Side-chain substitutions in a nanobody directed at an NTF2 family protein

The site on this target, a nuclear transport factor 2 (NTF2) family protein from Alkalibacillus, posed a problem of mixed chemistry. Aromatic and aliphatic side chains lay among charged residues and loops rich in polar groups. Covering nonpolar surface is generally favorable, but a polar group stripped of its water needs a new partner, and a binder has to satisfy both demands in a single orientation. All structures and binding outcomes described here were computed with a model, and none was measured.

The target sequence was: MNIVCEESCGNAPRKALLRDFSIALTSGDVDAFQDLAVDDLEWQYVGGDKIVGLDQLRHTIQSKGEDNIQELRLENIITHGKTAAVDGVIHYENETYMFCDVYEFNRADKNGKVTKVKSYLIPVPS

The starting binder was a nanobody (VHH) of 114 residues: QVQLVETGGGLVQPGGSLRLSCTASGFPVIGYTMTWYRQAPGKQRELVAVISAVYNYKNYTDSVRGRFTISRDNTKNMVYLQMNSLKPEDTAVYYCNVGDSDSWGQGTQVTVSS

Predicted complex (target, then binder):
């Protein structure tokens, strides 16, 4: 998987955390994200499923079998207090999706952990 | 209402291929984790393949890895299972499912026999 990070990606502690969390999720790297989120993390696919619990999320993404993501492009990382947003583009072999993930943290400082993610994932013409 | 209809099963020789289709209505397949299961006579239903709501990650049970491919077509609201290099032990009724739902359709029979 190729990773492209546009503009000042990771030039602050919270932005670096969000970059690393996004990379871990799209790479299926369970070990990388388990220390960045609370045990009862909620992942909401907007318009679809909600996954409750870090263990359940791990089971959902803990596959190293078939890697179908060719490129992750992080375009904007925006932070404010206990909230943040990351948007970008995911390139699959034959499909392209744009996304915006809205994050909530349990603390506003650099030691905060992710408690909720709302994920907007939208297919776009290739 | 939520409905899942499996098609594409049939009789095929060992080494052959089939593509199963799952037509979904009442919800968008892109927004949900979709799963293929199979049940052979006298055995418990087992997971075969999954395509995740989280960034479309795909996973397979070990016995089919490298031979089967799960995919979805969001414009047709369908999920597919491409089955290559079929073996007699792949003979089963195949079912698609949304999330971990307890609701099962009739499935589609796959028979691999010479």

Residues were numbered sequentially along each chain, without an antibody numbering scheme, and CDR1 to CDR3 denote the nanobody's binding loops. Each variant was compared with the parent sequence, the best design up to that point. The first parent was the starting nanobody, which the model could not place on the target with confidence.

(1) Isoleucine in place of Tyr55, in the binder's CDR2, gave a poorer predicted binder. The substitution exchanged an aromatic ring and its hydroxyl for a smaller, branched hydrocarbon. Neither sequence had a reliable pose, so the decline could not be traced to a lost contact.

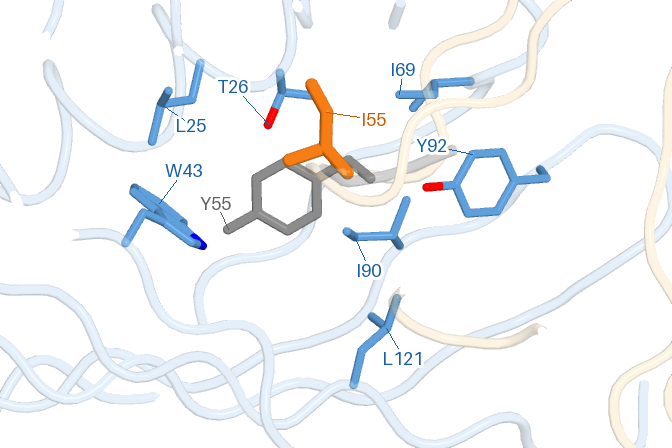
Isoleucine in place of binder Tyr55, with the old side chain in gray, the new in orange, and target residues including Leu25, Trp43 and Tyr92 in blue. Each close-up shows one of several predicted models, with close polar atoms joined by dashes; some don't hold up in repeat predictions, and the text doesn't count them.

(2) Threonine in place of Ile30 and proline in place of Gly31, both in CDR1, together with glycine in place of Tyr55, were disfavored by the calculation. Proline restricts the backbone and glycine frees it, so the flexibility of both loops may have changed. The binder's position remained uncertain, and no single substitution could be blamed.

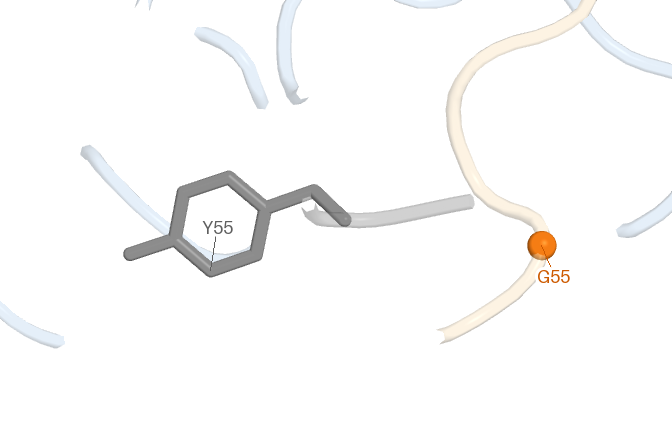
Glycine in place of binder Tyr55, with the old binder overlaid on the new pose and no target residue near enough to be drawn.

(3) With tryptophan in place of Tyr32 in CDR1 and threonine in place of Tyr55, the modelled interface deteriorated. One aromatic side chain was enlarged and the other gave way to a small polar one, but there were no dependable contacts from which to judge either.

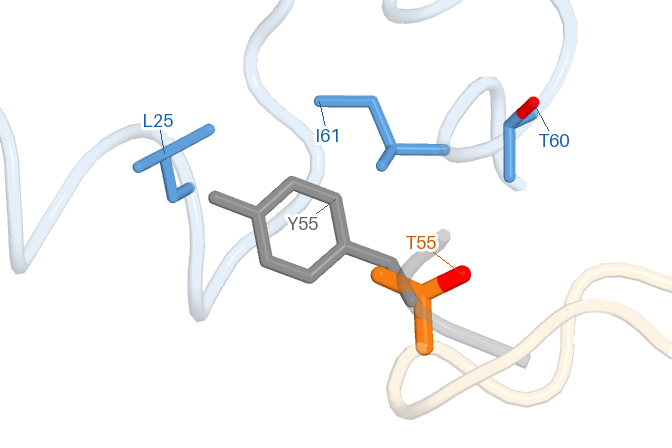
Threonine in place of binder Tyr55, with the old binder overlaid on the new pose, beside target Leu25, Thr60 and Ile61.

(4) A variant with aspartate in place of Tyr32 and, in CDR2, glycine in place of Ser52 and aspartate in place of Asn59 was less likely to bind, by the model. Added negative charge might suit an acidic target poorly, although without a settled pose this was conjecture.

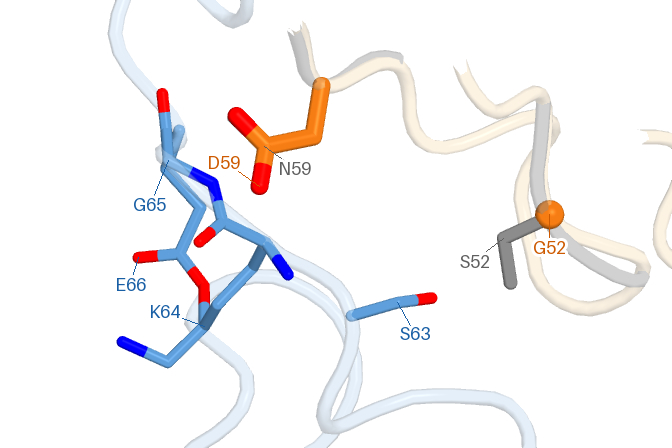
Aspartate in place of binder Asn59 and glycine in place of Ser52, with the old binder overlaid on the new pose, near target Ser63, Lys64, Gly65 and Glu66.

(5) Serine in place of Asn56 and tyrosine in place of Lys58, both in CDR2, made a poorer predicted binder. The pair shortened a polar side chain and removed a positive charge. Their separate effects were unknown, and the binding geometry stayed unresolved.

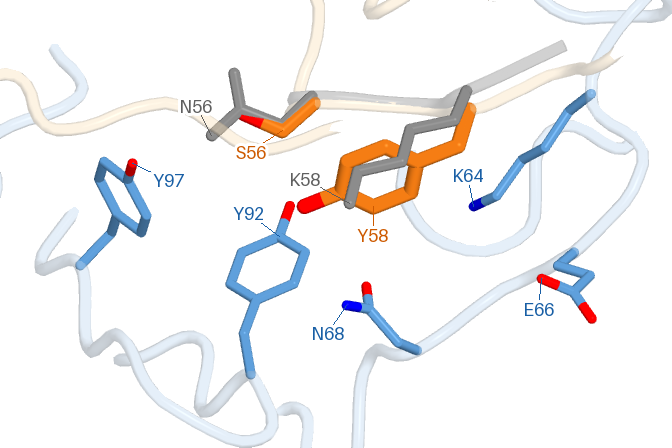
Tyrosine in place of binder Lys58 and serine in place of Asn56, with target Lys64, Glu66, Asn68, Tyr92 and Tyr97.

(6) The calculation disfavored glutamate in place of Tyr32. Tryptophan and aspartate had also fared worse here, though only alongside other substitutions. Tyrosine's particular size and character may have suited the position, but no trustworthy pose was available to confirm it.

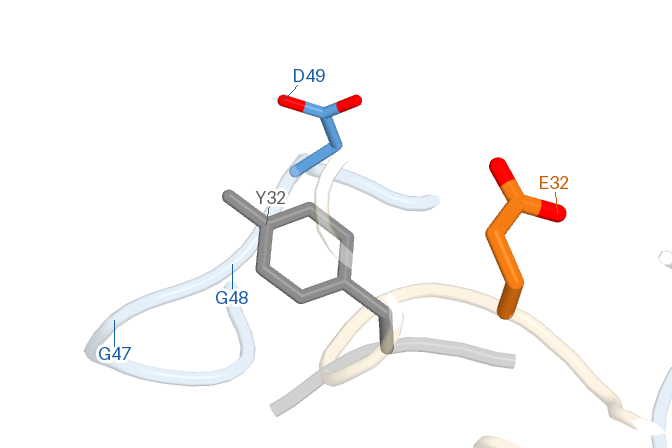
Glutamate in place of binder Tyr32, near target Gly47, Gly48 and Asp49.

(7) Phenylalanine in place of Tyr55, combined with alanine in place of Gly99 in CDR3, left the nanobody less likely to bind, by the model. The changes amounted to losing a hydroxyl and gaining a methyl group. With the complex still ill defined, either could have been responsible.

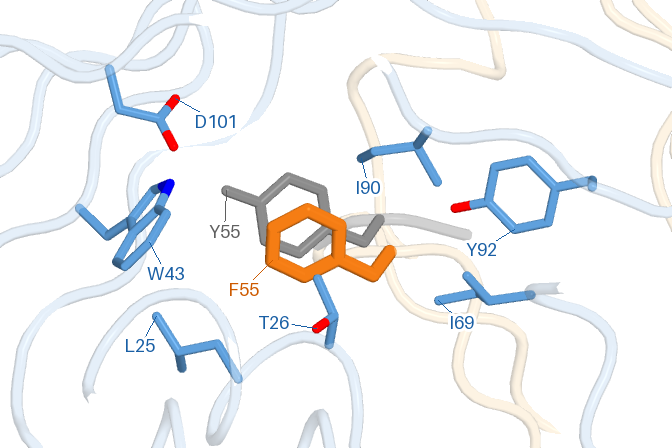
Phenylalanine in place of binder Tyr55, among target residues including Leu25, Trp43, Ile90 and Asp101.

(8) When lysine was put in place of Ser52 and tryptophan in place of Tyr55, the modelled interface deteriorated. Both added bulk to CDR2, and lysine added a positive charge. The model found no convincing placement that could explain the result.

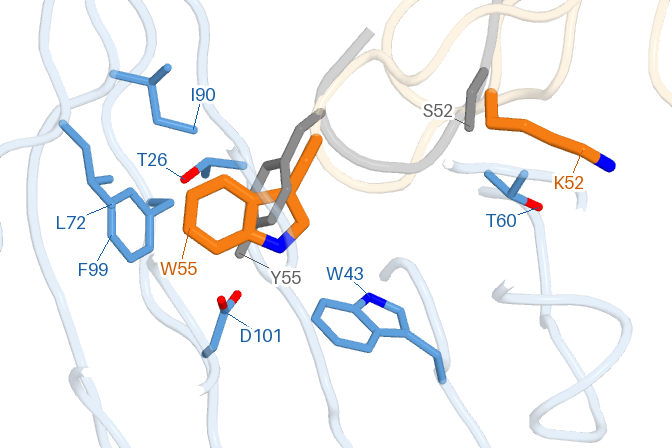
Tryptophan in place of binder Tyr55 and lysine in place of Ser52, with target residues including Trp43, Thr60 and Phe99.

(9) Alanine in place of Thr33 in CDR1, asparagine in place of Tyr55 and threonine in place of Asn59 yielded a poorer predicted binder, again without a reliable pose. Every variant lacking Tyr55 had fallen below the parent sequence. This suggested a preference for tyrosine, although only isoleucine had been tested alone.

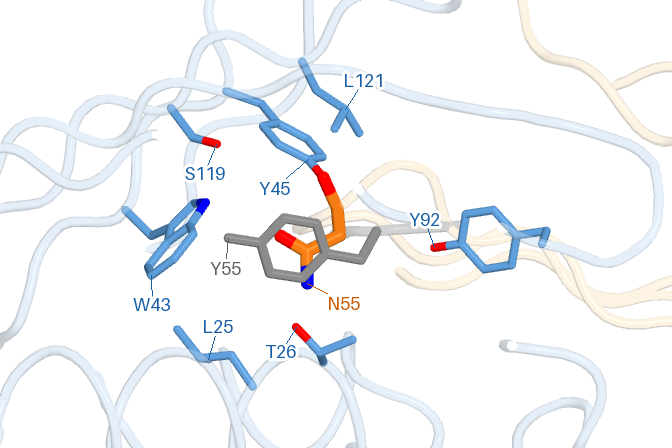
Asparagine in place of binder Tyr55, with target residues including Leu25, Trp43, Tyr45 and Tyr92.

(10) On its own, glycine in place of Ser52 was disfavored by the calculation. The loss of a hydroxyl or the greater freedom of the backbone could have unsettled CDR2, but the pose was too uncertain to distinguish these possibilities.

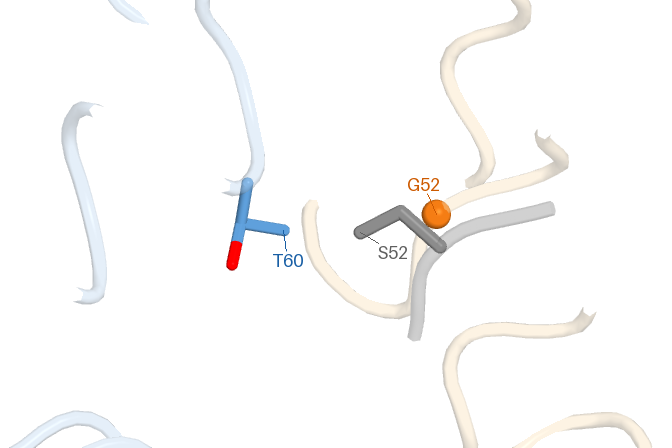
Glycine in place of binder Ser52, beside target Thr60.

(11) Glycine in place of Val54, in CDR2, left the modelled interface essentially unchanged. Because neither sequence docked convincingly, this said little about what the valine might contribute in a well-defined complex.

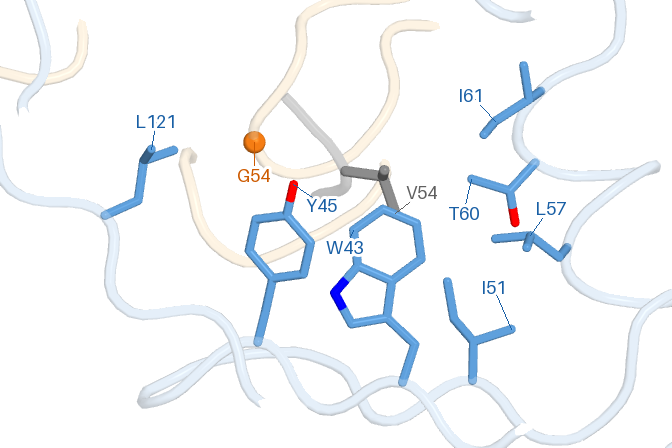
Glycine in place of binder Val54, with target residues including Trp43, Tyr45 and Ile61.

(12) Methionine in place of Gly31, tyrosine in place of Val54 and arginine in place of Lys58 gave a predicted binder about equal to the parent sequence. The added bulk brought no definite pose, and opposing effects may have cancelled. The starting nanobody remained the parent.

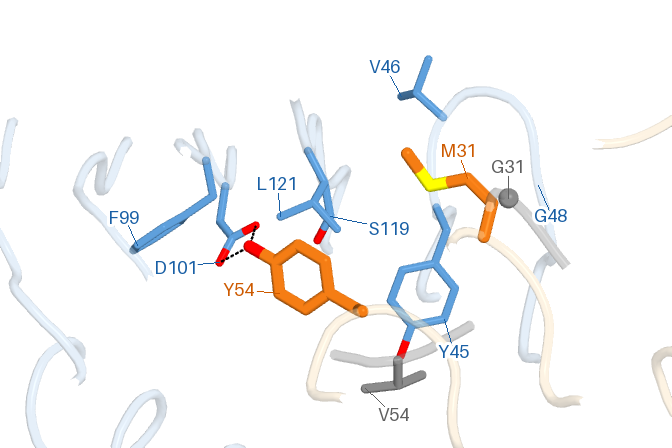
Tyrosine in place of binder Val54 and methionine in place of Gly31, with target residues including Tyr45, Gly48 and Leu121.

(13) With arginine in place of Tyr57, in CDR2, the modelled interface improved greatly. The nanobody now adopted a confident pose, in which Arg57 hydrogen-bonded to the backbone of target Thr26 and lay against Thr26 and Ser27 at the end of a helix. Backbone carbonyls exposed at a helix end are good partners for a guanidinium group, which plausibly anchored the loop in a way that tyrosine could not. This variant became the parent sequence.

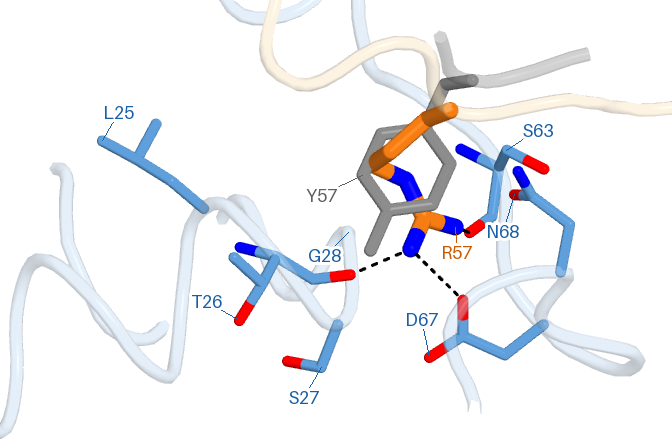
Arginine in place of binder Tyr57, with target residues including Thr26, Ser27, Ser63 and Asp67.

(14) Tryptophan in place of Gly31 produced a far poorer predicted binder. In the parent sequence, Gly31 formed a main-chain hydrogen bond with the backbone of Asp49, in a target strand. With tryptophan, the model could no longer place the binder confidently. The large, rigid indole was probably hard to accommodate where the two backbones met, and the substitution was discarded.

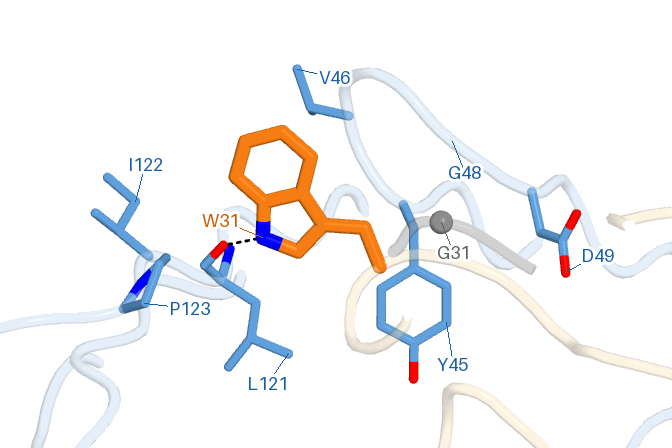
Tryptophan in place of binder Gly31, with target residues including Gly48, Asp49, Leu121 and Pro123.

(15) Valine in place of Ala53 in CDR2, with asparagine in place of Asp100 in CDR3, was strongly favored by the calculation. Alanine had only grazed target Tyr45, whereas valine rested against it. Asp100 had marginal contact with target Gln56 and His59, and asparagine kept no persistent partner. Elsewhere, binder Ile30 gained contact with target Tyr97 and Leu121, and binder Val50 with Gln62. Binder Val54 and Tyr55 drew away from target Trp43, and Tyr55 lost a hydrogen bond to Asp101. Better nonpolar packing and the removal of a negative charge were both plausible causes, and could not be separated. Both substitutions entered the parent sequence.

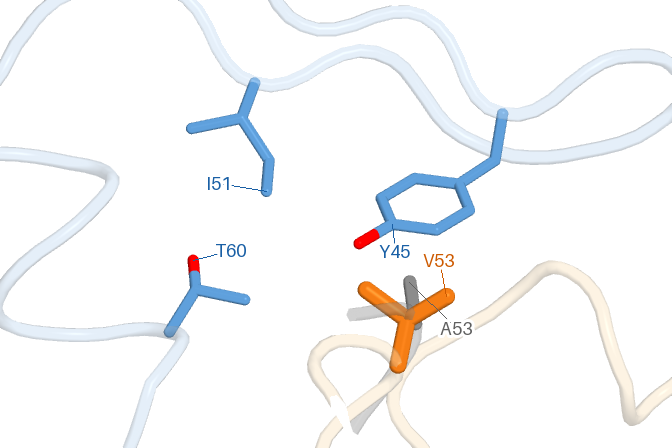
Valine in place of binder Ala53, with target Tyr45, Ile51 and Thr60.

(16) Isoleucine in place of Val50 and glycine in place of Val53, both in CDR2, with arginine in place of Gly99, made the nanobody less likely to bind, by the model. Ile50 touched target Thr60 as well as Gln62, and Arg99 formed a salt bridge with target Asp49, which glycine had scarcely reached. Binder Thr33 met Thr60, and Val54 and Tyr55 returned to Trp43. However, Gly53 only brushed target Trp43 and Tyr45, and binder Ile30 lost its contacts with Tyr97, Leu121 and Pro123. The lost nonpolar packing may have outweighed the gains, since an exposed salt bridge often contributes little. The parent sequence was retained.

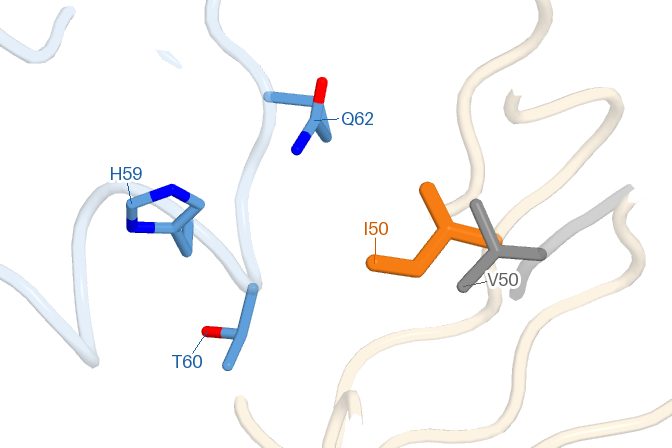
Isoleucine in place of binder Val50, with target His59, Thr60 and Gln62.

(17) Leucine in place of Gly31, arginine in place of Lys58 and tyrosine in place of Gly99 gave a better predicted binder. Leu31 preserved the backbone hydrogen bond with target Asp49 and added contact with Gly47, Gly48 and Leu121, presumably fitting where the larger tryptophan had not. Arg58 kept the lysine's backbone hydrogen bond with target Glu66 and added a salt bridge to it. Tyr99 lay against target Gln56 and Thr60, in contrast to glycine's faint contact with Asp49. Binder Thr33 gained a backbone hydrogen bond to Asp49, Val54 regained Trp43, and Val50 shifted from Gln62 to Thr60. Binder Ile30 lost Leu121, and Ser52 lost a hydrogen bond to the Thr60 backbone. No substitution could be credited alone, and all three were carried forward.

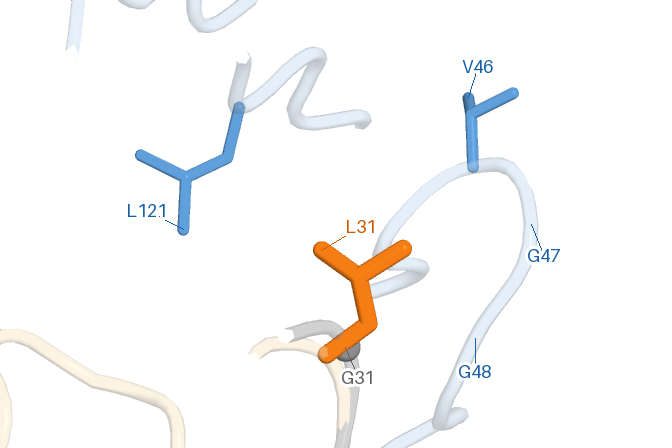
Leucine in place of binder Gly31, with target Val46, Gly47, Gly48 and Leu121.

This last variant was the best overall, a far better predicted binder than the starting nanobody, with a confidently modelled interface. It carried Leu31, Val53, Arg57, Arg58, Tyr99 and Asn100.

Its sequence was: QVQLVETGGGLVQPGGSLRLSCTASGFPVILYTMTWYRQAPGKQRELVAVISVVYNRRNYTDSVRGRFTISRDNTKNMVYLQMNSLKPEDTAVYYCNVYNSDSWGQGTQVTVSS

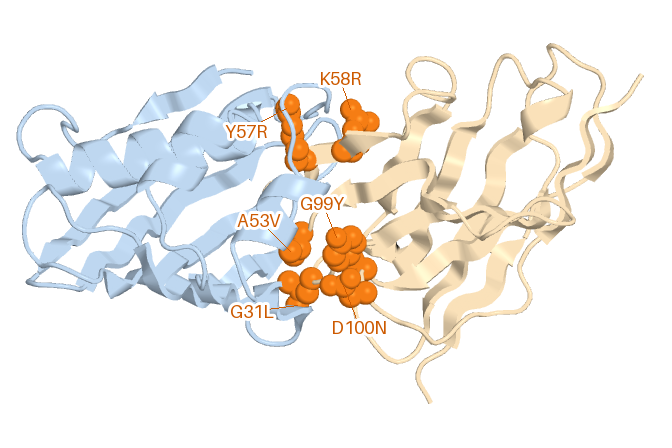
The final complex, with the target in pale blue, the binder in pale orange, and side chains that differ from the start as orange spheres.

The predictions favored a CDR2 that served both the polar and the nonpolar parts of the site. The clearest preference, established by a single substitution, was for arginine at binder position 57. In the final model it hydrogen-bonded to the backbone of target Thr26, Ser27, Gln62, Ser63 and Gly65 and formed a salt bridge with Asp67, while neighboring Arg58 paired with Glu66. Binder Tyr55 hydrogen-bonded to target Ser22 and nestled among Leu25, Thr26, Ile69, Leu72 and Ile90. Compact hydrophobic side chains suited binder positions 53 and 54, with both valines against target Tyr45 and Val54 also meeting Leu25, Trp43 and Ile61.

In CDR1, the favored designs used aliphatic side chains, with Ile30 against target Tyr97 and Pro123 and Leu31 against Leu121, and kept the backbone pairing between position 31 and target Asp49. In CDR3, they had tyrosine at position 99, over target Gln56 and Thr60, and a neutral residue at 100. The support for positions 31, 53, 58, 99 and 100 came from combined substitutions.

The calculations argued against tryptophan at binder position 31 and, less directly, against giving up nonpolar packing at positions 30 and 53, even when a salt bridge was gained. They also disfavored replacing Tyr55, putting glycine at 52 or putting an acidic residue at 32, although those comparisons were made before the binder had a reliable pose.